Antibody variants against Arabidopsis ribosomal protein eL27y

A glutamine in a loop of the target, large ribosomal subunit protein eL27y from Arabidopsis thaliana, stood out in the starting complex: three residues of the antibody Fv reached it through backbone hydrogen bonds. All structures and binding effects described here were computed, and none was measured.

Target sequence: MVKFLKQNKAVILLQGRYAGKKAVIIKSFDDGTSDRRYGHCLVAGLKKYPSKVIRKDSAKKTAKKSRVKCFIKLVNYQHLMPTRYTLDVDLKEVATLDALKSKDKKVTALKEAKAKLEERFKTGKNRWFFTKLRF

Starting Fv: VH: EVQLVQSGAEVKKPGSSVKVSCKASGGSFSRSIFSWVRQAPGQGLEWMGVIYTFFGITNYAQKFQGRVTITADESTSTAYMELSSLRSEDTAVYYCARSDATKSYVYSWGQGTLVTVSS VL: NFMLTQPHSVSESPGKTVTISCTRSSGSIMRGFVQWYQQRPGSAPTTVIYEDSKRPSGVPDRFSGSIDSSSNSASLTISGLKTEDEADYYCQSYDIVVRENVFGGGTKLTVL

The two are predicted to dock like this:
Amino acid sequence: MVKFLKQNKAVILLQGRYAGKKAVIIKSFDDGTSDRRYGHCLVAGLKKYPSKVIRKDSAKKTAKKSRVKCFIKLVNYQHLMPTRYTLDVDLKEVATLDALKSKDKKVTALKEAKAKLEERFKTGKNRWFFTKLRF
Amino acid sequence: EVQLVQSGAEVKKPGSSVKVSCKASGGSFSRSIFSWVRQAPGQGLEWMGVIYTFFGITNYAQKFQGRVTITADESTSTAYMELSSLRSEDTAVYYCARSDATKSYVYSWGQGTLVTVSS
Amino acid sequence: NFMLTQPHSVSESPGKTVTISCTRSSGSIMRGFVQWYQQRPGSAPTTVIYEDSKRPSGVPDRFSGSIDSSSNSASLTISGLKTEDEADYYCQSYDIVVRENVFGGGTKLTVL
Repeated sequence: MVKFLKQNKAVILLQGRYAGKKAVIIKSFDDGTSDRRYGHCLVAGLKKYPSKVIRKDSAKKTAKKSRVKCFIKLVNYQHLMPTRYTLDVDLKEVATLDALKSKDKKVTALKEAKAKLEERFKTGKNRWFFTKLRF
Repeated sequence: EVQLVQSGAEVKKPGSSVKVSCKASGGSFSRSIFSWVRQAPGQGLEWMGVIYTFFGITNYAQKFQGRVTITADESTSTAYMELSSLRSEDTAVYYCARSDATKSYVYSWGQGTLVTVSS
Repeated sequence: NFMLTQPHSVSESPGKTVTISCTRSSGSIMRGFVQWYQQRPGSAPTTVIYEDSKRPSGVPDRFSGSIDSSSNSASLTISGLKTEDEADYYCQSYDIVVRENVFGGGTKLTVL
């Protein structure tokens, strides 16, 4: 196993539609699979980031600002930039290879991943992960 | 038709630094990926490093770590490679190479910049 | 850390087929995609194969790439050789452990 591409490592995507977006590694396939013969990861990431929440915000406003949109995909190792950060949200049972095989399973997995990520954001933990990169 | 235009040849003394520019035209500079590759006379290609312009993320070959700096300037659409503490072994043609976040291959190369390091 | 080994030179007659090998020294060739570059004398390289077997637009289909896991190698095959194919050819792959691109030593193709 490539040590810097382990489960729960936060990464930045370097290629594709989601280039520049933050994601977390759910599972790594160092020797590939029958469908993909190269090293790759199953990742879950943020398509849209939440807004800053302040103490004065109502419960309704806080919930609205805490919304995210996420993606789940397989990514070649070469297209990932590892970071020093981790995100220990339990997505392993939600975002699976099986979930990617049909639209219905993928929609369900995205809804569950969204819920778990929003819950984590509301705790105030992992602020780096939920902050959009800028340059 | 040239999409990457590099700065001209340079003659440098050992111990000095060189900074090669690579001006890009066309496409989205902010989504571009610039690699630097050198070729010593009569030798093969050697990868030096890469910059992903959309965050200034860089990655350098270990051989050059500490001596190479790769940067990009979106306002001028120009990528740069600076190599310090030059030695005679650094005499080479230096190429910039371009891909982007939506393509998985290098689709453009600069014309090359000869850097000669001599005492 | 791995190396990519190519034959130093190959030659073949116009109209014939040549194959250039690229052998990975350690770890599986399957771990990373292989690219192939053509470099004519005095010119910058150009991509002729990417992701093992894909051709960029404008590269003739007589150029093909393949992977052989049993010999731990990649191959560039050029059929219907033309004199304009005379060039140096480099394979390249990505070393995920050290996160570096690795080039093969290059192969000079002579078309006689």

Numbering runs sequentially along each chain. Antibody residues are labelled heavy or light; unlabelled ones, such as that glutamine, Q15, belong to the target. Each mutant was built on the best design up to that point, the working design.

The first mutant combined F to V at heavy position 55, M to I at light position 30 and I to G at light position 96. The phenylalanine had touched G20, L133 and F135, the methionine R37, and the isoleucine V2, F4, L5 and Y77. The mutant was predicted to bind slightly more strongly and became the working design. Heavy V55 and light I30 kept their predecessors' partners, while light G96 had no stable contact, so the first two edits may have offset a loss.

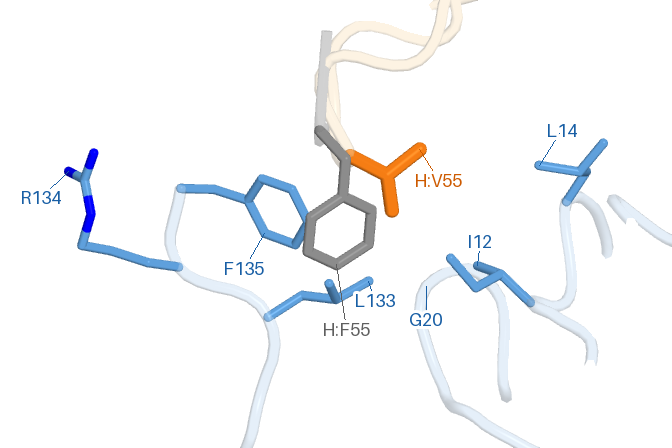
F to V at heavy position 55, with the old side chain gray, the new one orange and target residues including G20, L133 and F135 blue. In every panel, a dashed line is a polar contact in that particular model; the discussion ignores those that don't recur across predictions.

The binder was next changed by F to V at heavy position 54, which had rested on L14, A19 and G20, and I to D at light position 30, which had rested on R37. No net effect on binding was predicted, and neither edit was kept. Light D30 formed a salt bridge with R37 and a backbone hydrogen bond with Y38, but heavy V54 only grazed the target. Gain and loss possibly cancelled.

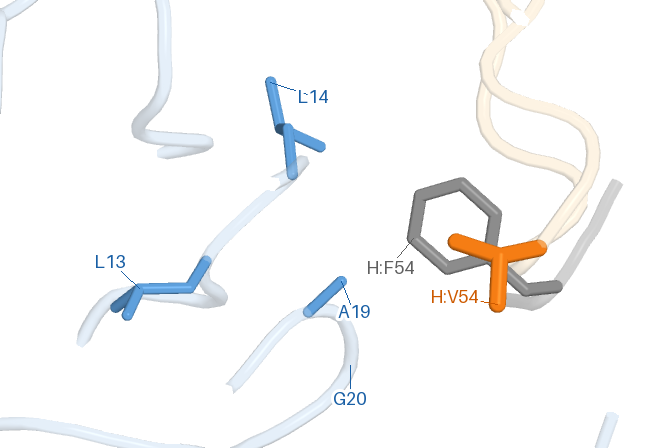
F to V at heavy position 54, beside target L14, A19 and G20.

F to V at heavy position 54 was then joined by N to Y at heavy position 59, previously without a steady partner, and F to R at light position 33, which had lain against Y38. This mutant was expected to come out behind the working design. Light R33 still met Y38, while heavy V54 and heavy Y59 made only glancing contacts. Thinner packing around L14 was a plausible cause, though no edit was isolated.

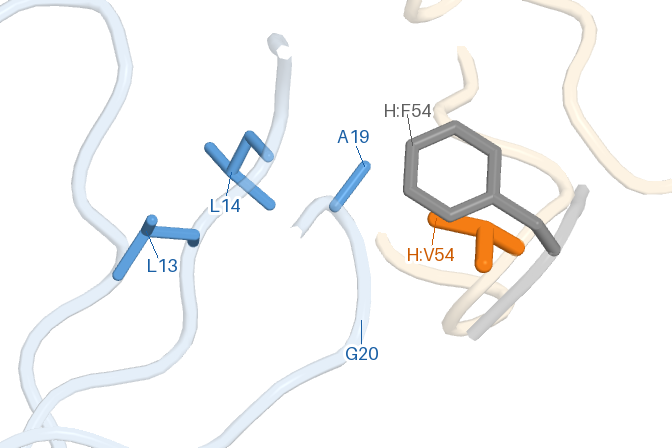
F to V at heavy position 54, with target L13, L14, A19 and G20.

Three light-chain edits followed: R to Y at position 31, F to Y at position 33 and N to T at position 101. The arginine had formed a salt bridge with D31, the phenylalanine had touched Y38, and the asparagine had brushed Q78. The modelled interface became neither stronger nor weaker, and the working design stood. Both tyrosines touched the target only faintly and light T101 had no stable partner, suggesting that the salt bridge was dispensable here.

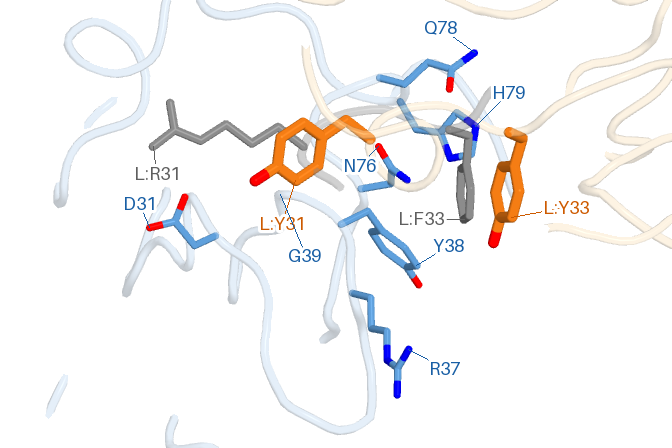
F to Y at light position 33 and R to Y at light position 31, near target D31, Y38 and Q78.

Binding was then assessed for G to I at light position 96, where glycine had made no lasting contact. The mutant was predicted to bind more strongly, and the edit was carried forward. The restored isoleucine lay against V2 and Y77, and the backbone of light F33 gained a hydrogen bond to Q78. A branched hydrophobic side chain probably covered nonpolar surface that glycine had left exposed.

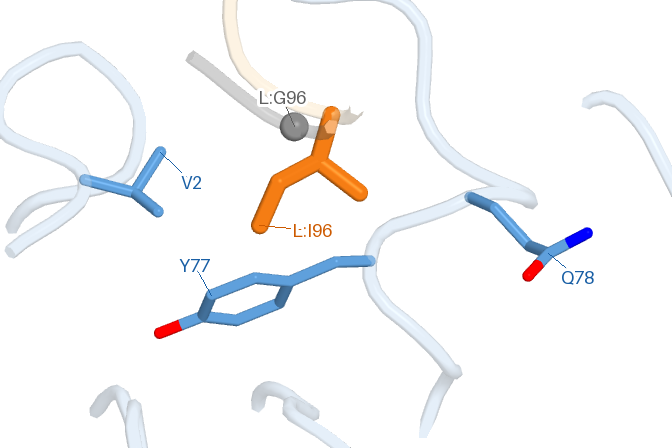
G to I at light position 96, beside target V2, Y77 and Q78.

The light chain was changed by F to L at position 33, which had engaged Y38 and Q78, and I to G at position 96, which had covered V2 and Y77. Impaired binding was predicted. Light L33 retained only Y38, and light G96 scarcely reached V2. New hydrogen bonds to R37, Y38 and G39 apparently did not compensate. Given the preceding mutant, losing the isoleucine likely contributed.

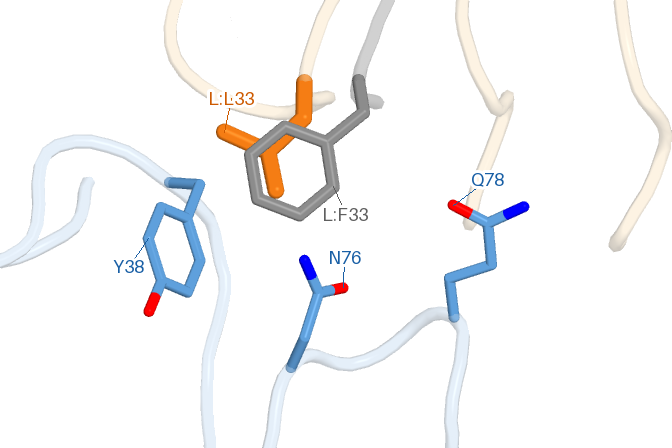
F to L at light position 33, near target Y38, N76 and Q78.

Three heavy-chain edits came together: V to L at position 55, A to Q at position 101 and S to N at position 104. The valine had touched G20 and L133, the alanine's backbone had bonded to Q15 and G16, and the serine had brushed Q15. The prediction placed this mutant behind the working design. Heavy L55 met L14, G20 and F135, and heavy N104 hydrogen-bonded to Q15, but heavy Q101 lost both backbone bonds and heavy F54 left L14 and A19. The close fit around the Q15 loop seemed to have been disturbed.

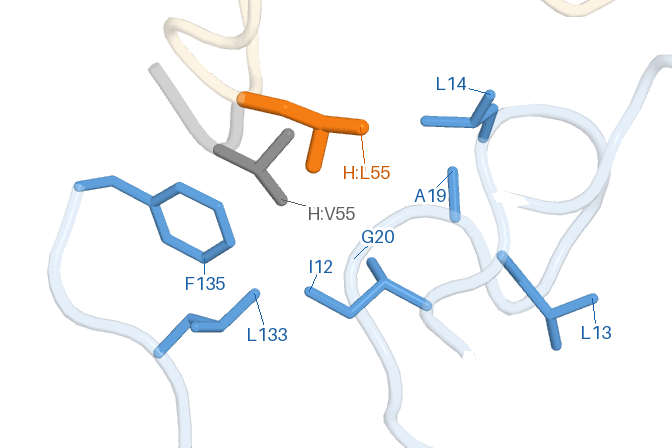
V to L at heavy position 55, among target L14, G20, L133 and F135.

Another mutant carried A to L at heavy position 101, F to T at light position 33 and Y to S at light position 94. The alanine had bonded to Q15 and G16; both aromatic residues had contacted Q78, and the phenylalanine also Y38. Under these edits the modelled interface became weaker. Heavy L101 kept the backbone bonds and reached A19, and light T33 added a hydrogen bond to Q78. However, light S94 hardly reached Q78, and heavy V55 left G20 and L133. Lost packing may have outweighed the additions.

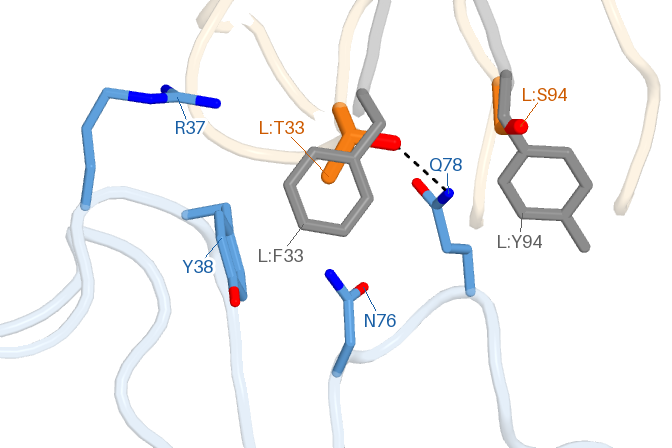
F to T at light position 33 and Y to S at light position 94, near target Y38 and Q78.

Binding was next assessed for Y to V at heavy position 52, F to I at heavy position 54 and G to Y at heavy position 56. Both original rings had rested on L14, the phenylalanine also on A19 and G20, while the glycine had skimmed F135. The mutant was predicted to bind far less strongly. Heavy V52 kept L14, heavy I54 kept only A19 and G20, and heavy Y56 lay against F135; heavy A101 lost its bond to Q15. Smaller side chains may have covered L14 poorly, or replacing the glycine may have strained the loop.

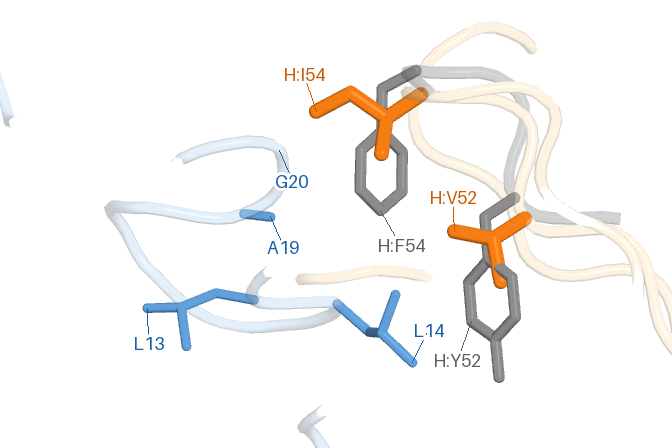
F to I at heavy position 54 and Y to V at heavy position 52, beside target L14, A19 and G20.

The binder was changed by R to L at light position 31, where arginine by then only brushed M1 and D31. The computed result was no net effect on binding, and the edit was dropped. The leucine's backbone hydrogen-bonded to Y38. With the arginine so loosely engaged, there was presumably little to lose.

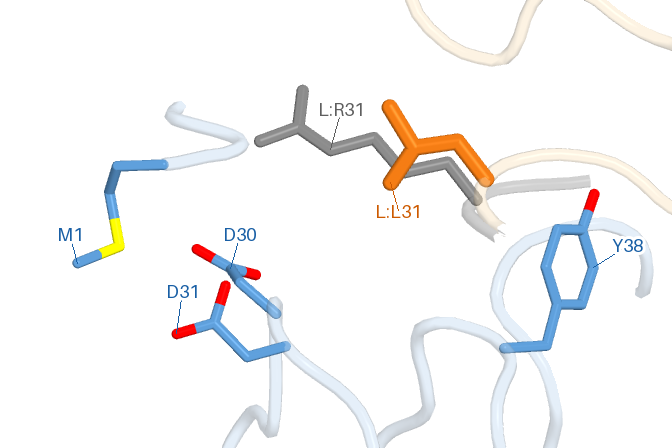
R to L at light position 31, with target M1, D30, D31 and Y38.

G to L at light position 32 replaced a residue that had just reached Q78. The mutant was expected to come out level with the working design, which was retained. The leucine skimmed N76, Y77 and Q78. Light R31 gained a salt bridge with D30, while light I30 left R37 and light F33 lost its bond to Q78, perhaps an even exchange.

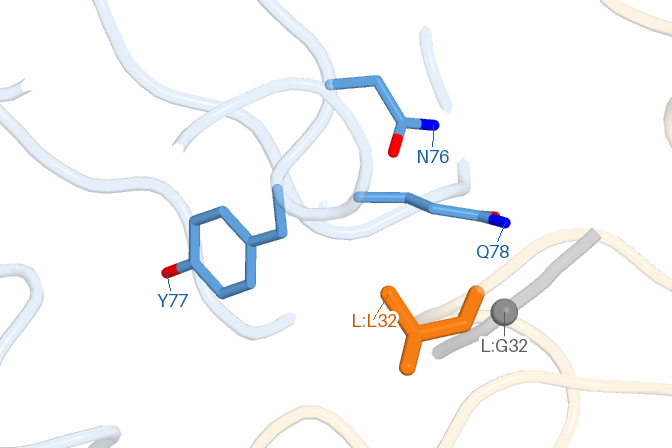
G to L at light position 32, beside target N76, Y77 and Q78.

V to W at heavy position 55 replaced the side chain lying against G20 and L133. Under this edit the modelled interface became much weaker. Tryptophan kept both partners, added I12 and hydrogen-bonded to the backbone of R134. Yet heavy F54 lost L14 and A19, and heavy R31 lost its bond to the backbone of G16. The bulky indole probably made its contacts by displacing its neighbours.

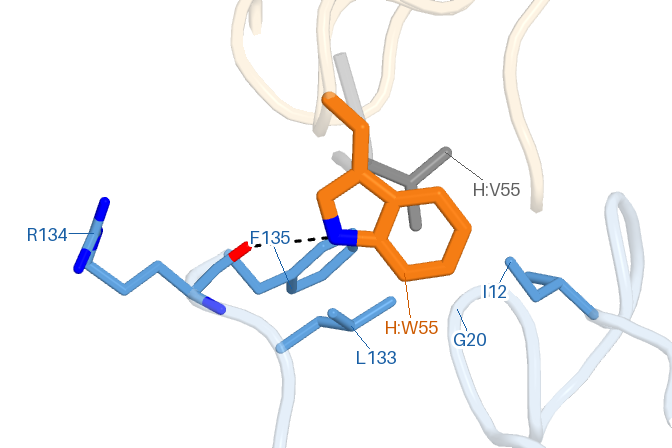
V to W at heavy position 55, among target I12, G20, L133 and R134.

Binding was assessed for I to P at light position 30, which had touched R37, with F to P at light position 33, which had engaged Y38 and Q78. The mutant was predicted to bind more strongly and became the working design. Light P30 formed a backbone hydrogen bond with Y38, and light P33 lay against that same tyrosine. Light R31 gained contact with D30 and a backbone bond with G39, and light I96 reached F4. Proline restricts backbone motion, so the pair may have held their loop in a shape matching the target's main chain.

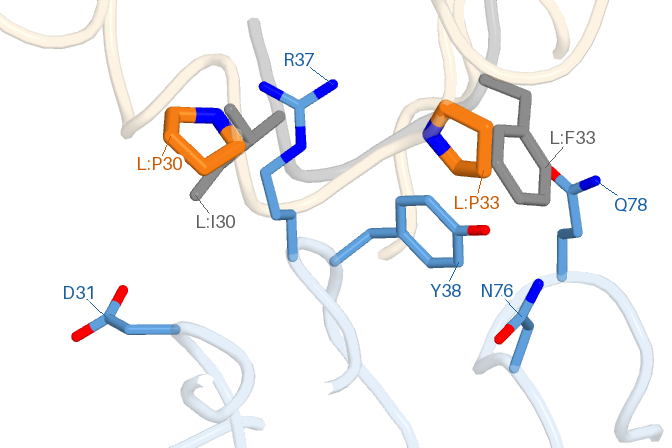
F to P at light position 33 and I to P at light position 30, near target R37, Y38 and Q78.

The binder was then changed by K to F at heavy position 103, whose backbone had bonded to Q15, and P to Y at light position 33, which had rested on Y38. The predicted consequence was impaired binding. Both contacts survived, and light Y33 added a backbone bond to Q78, but light R31 lost its salt bridge with D31 and heavy I57 left I12. The edited residues' own contacts did not explain the result; a shift in loop shape might.

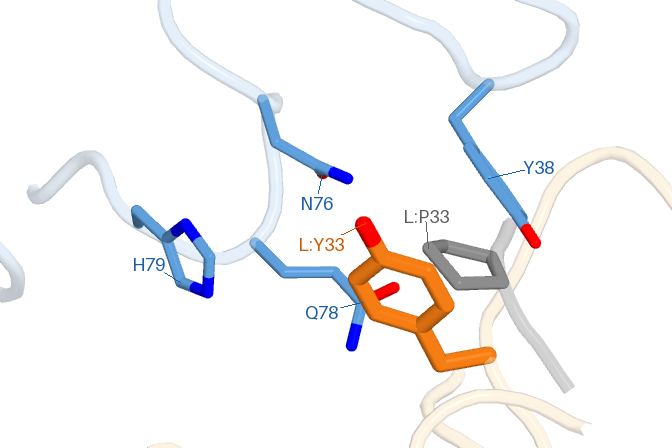
P to Y at light position 33, near target Y38, N76, Q78 and H79.

P to I at light position 30 was paired with R to L at light position 31. The proline had bonded to the backbone of Y38, and the arginine had engaged D30, D31 and G39. This mutant was expected to fall behind the working design. Both new residues made only marginal contacts, without the salt bridge or either backbone bond. Since the same leucine had earlier been neutral, either the proline mattered more or the arginine counted only in the proline-containing loop.

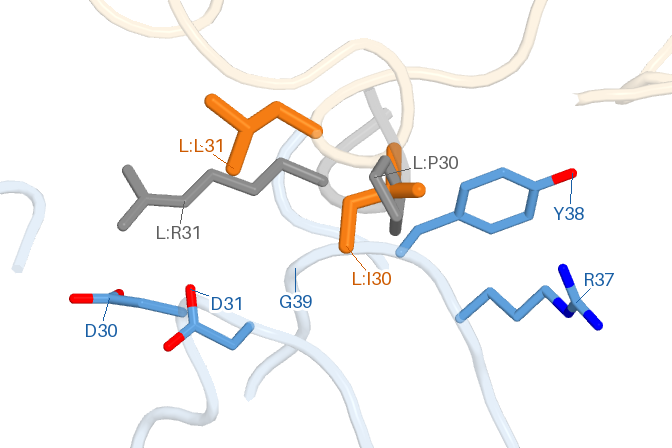
R to L at light position 31 and P to I at light position 30, near target D30, D31, Y38 and G39.

The best design overall was thus the double-proline mutant, predicted to bind far more strongly than the start through a confidently modelled interface. Its net edits were F to V at heavy position 55, M to P at light position 30 and F to P at light position 33.

Final Fv: VH: EVQLVQSGAEVKKPGSSVKVSCKASGGSFSRSIFSWVRQAPGQGLEWMGVIYTFVGITNYAQKFQGRVTITADESTSTAYMELSSLRSEDTAVYYCARSDATKSYVYSWGQGTLVTVSS VL: NFMLTQPHSVSESPGKTVTISCTRSSGSIPRGPVQWYQQRPGSAPTTVIYEDSKRPSGVPDRFSGSIDSSSNSASLTISGLKTEDEADYYCQSYDIVVRENVFGGGTKLTVL

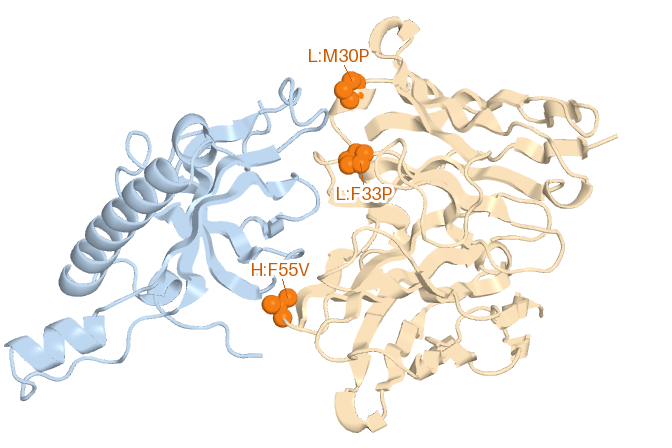
The whole final complex, with the target pale blue, the binder pale orange and side chains differing from the start as orange spheres.

On the heavy chain, the predictions favored aromatic residues at positions 52 and 54 over L14, a compact valine at 55 against G20 and L133, and backbone hydrogen bonds from 100, 101 and 103 to the Q15 loop. On the light chain, they favored a hydrophobic isoleucine at 96 against V2, F4, L5 and Y77, and prolines at 30 and 33 beside Y38, with arginine at 31 facing D30 and D31. Light Y94 on Q78 and the untested salt bridge from light D52 to R37 persisted. The clearest things to avoid were tryptophan at heavy position 55 and glycine at light position 96. Combined edits also argued against trimming both heavy-chain rings while filling heavy position 56, and against adding contacts at the expense of neighbouring packing or backbone bonds.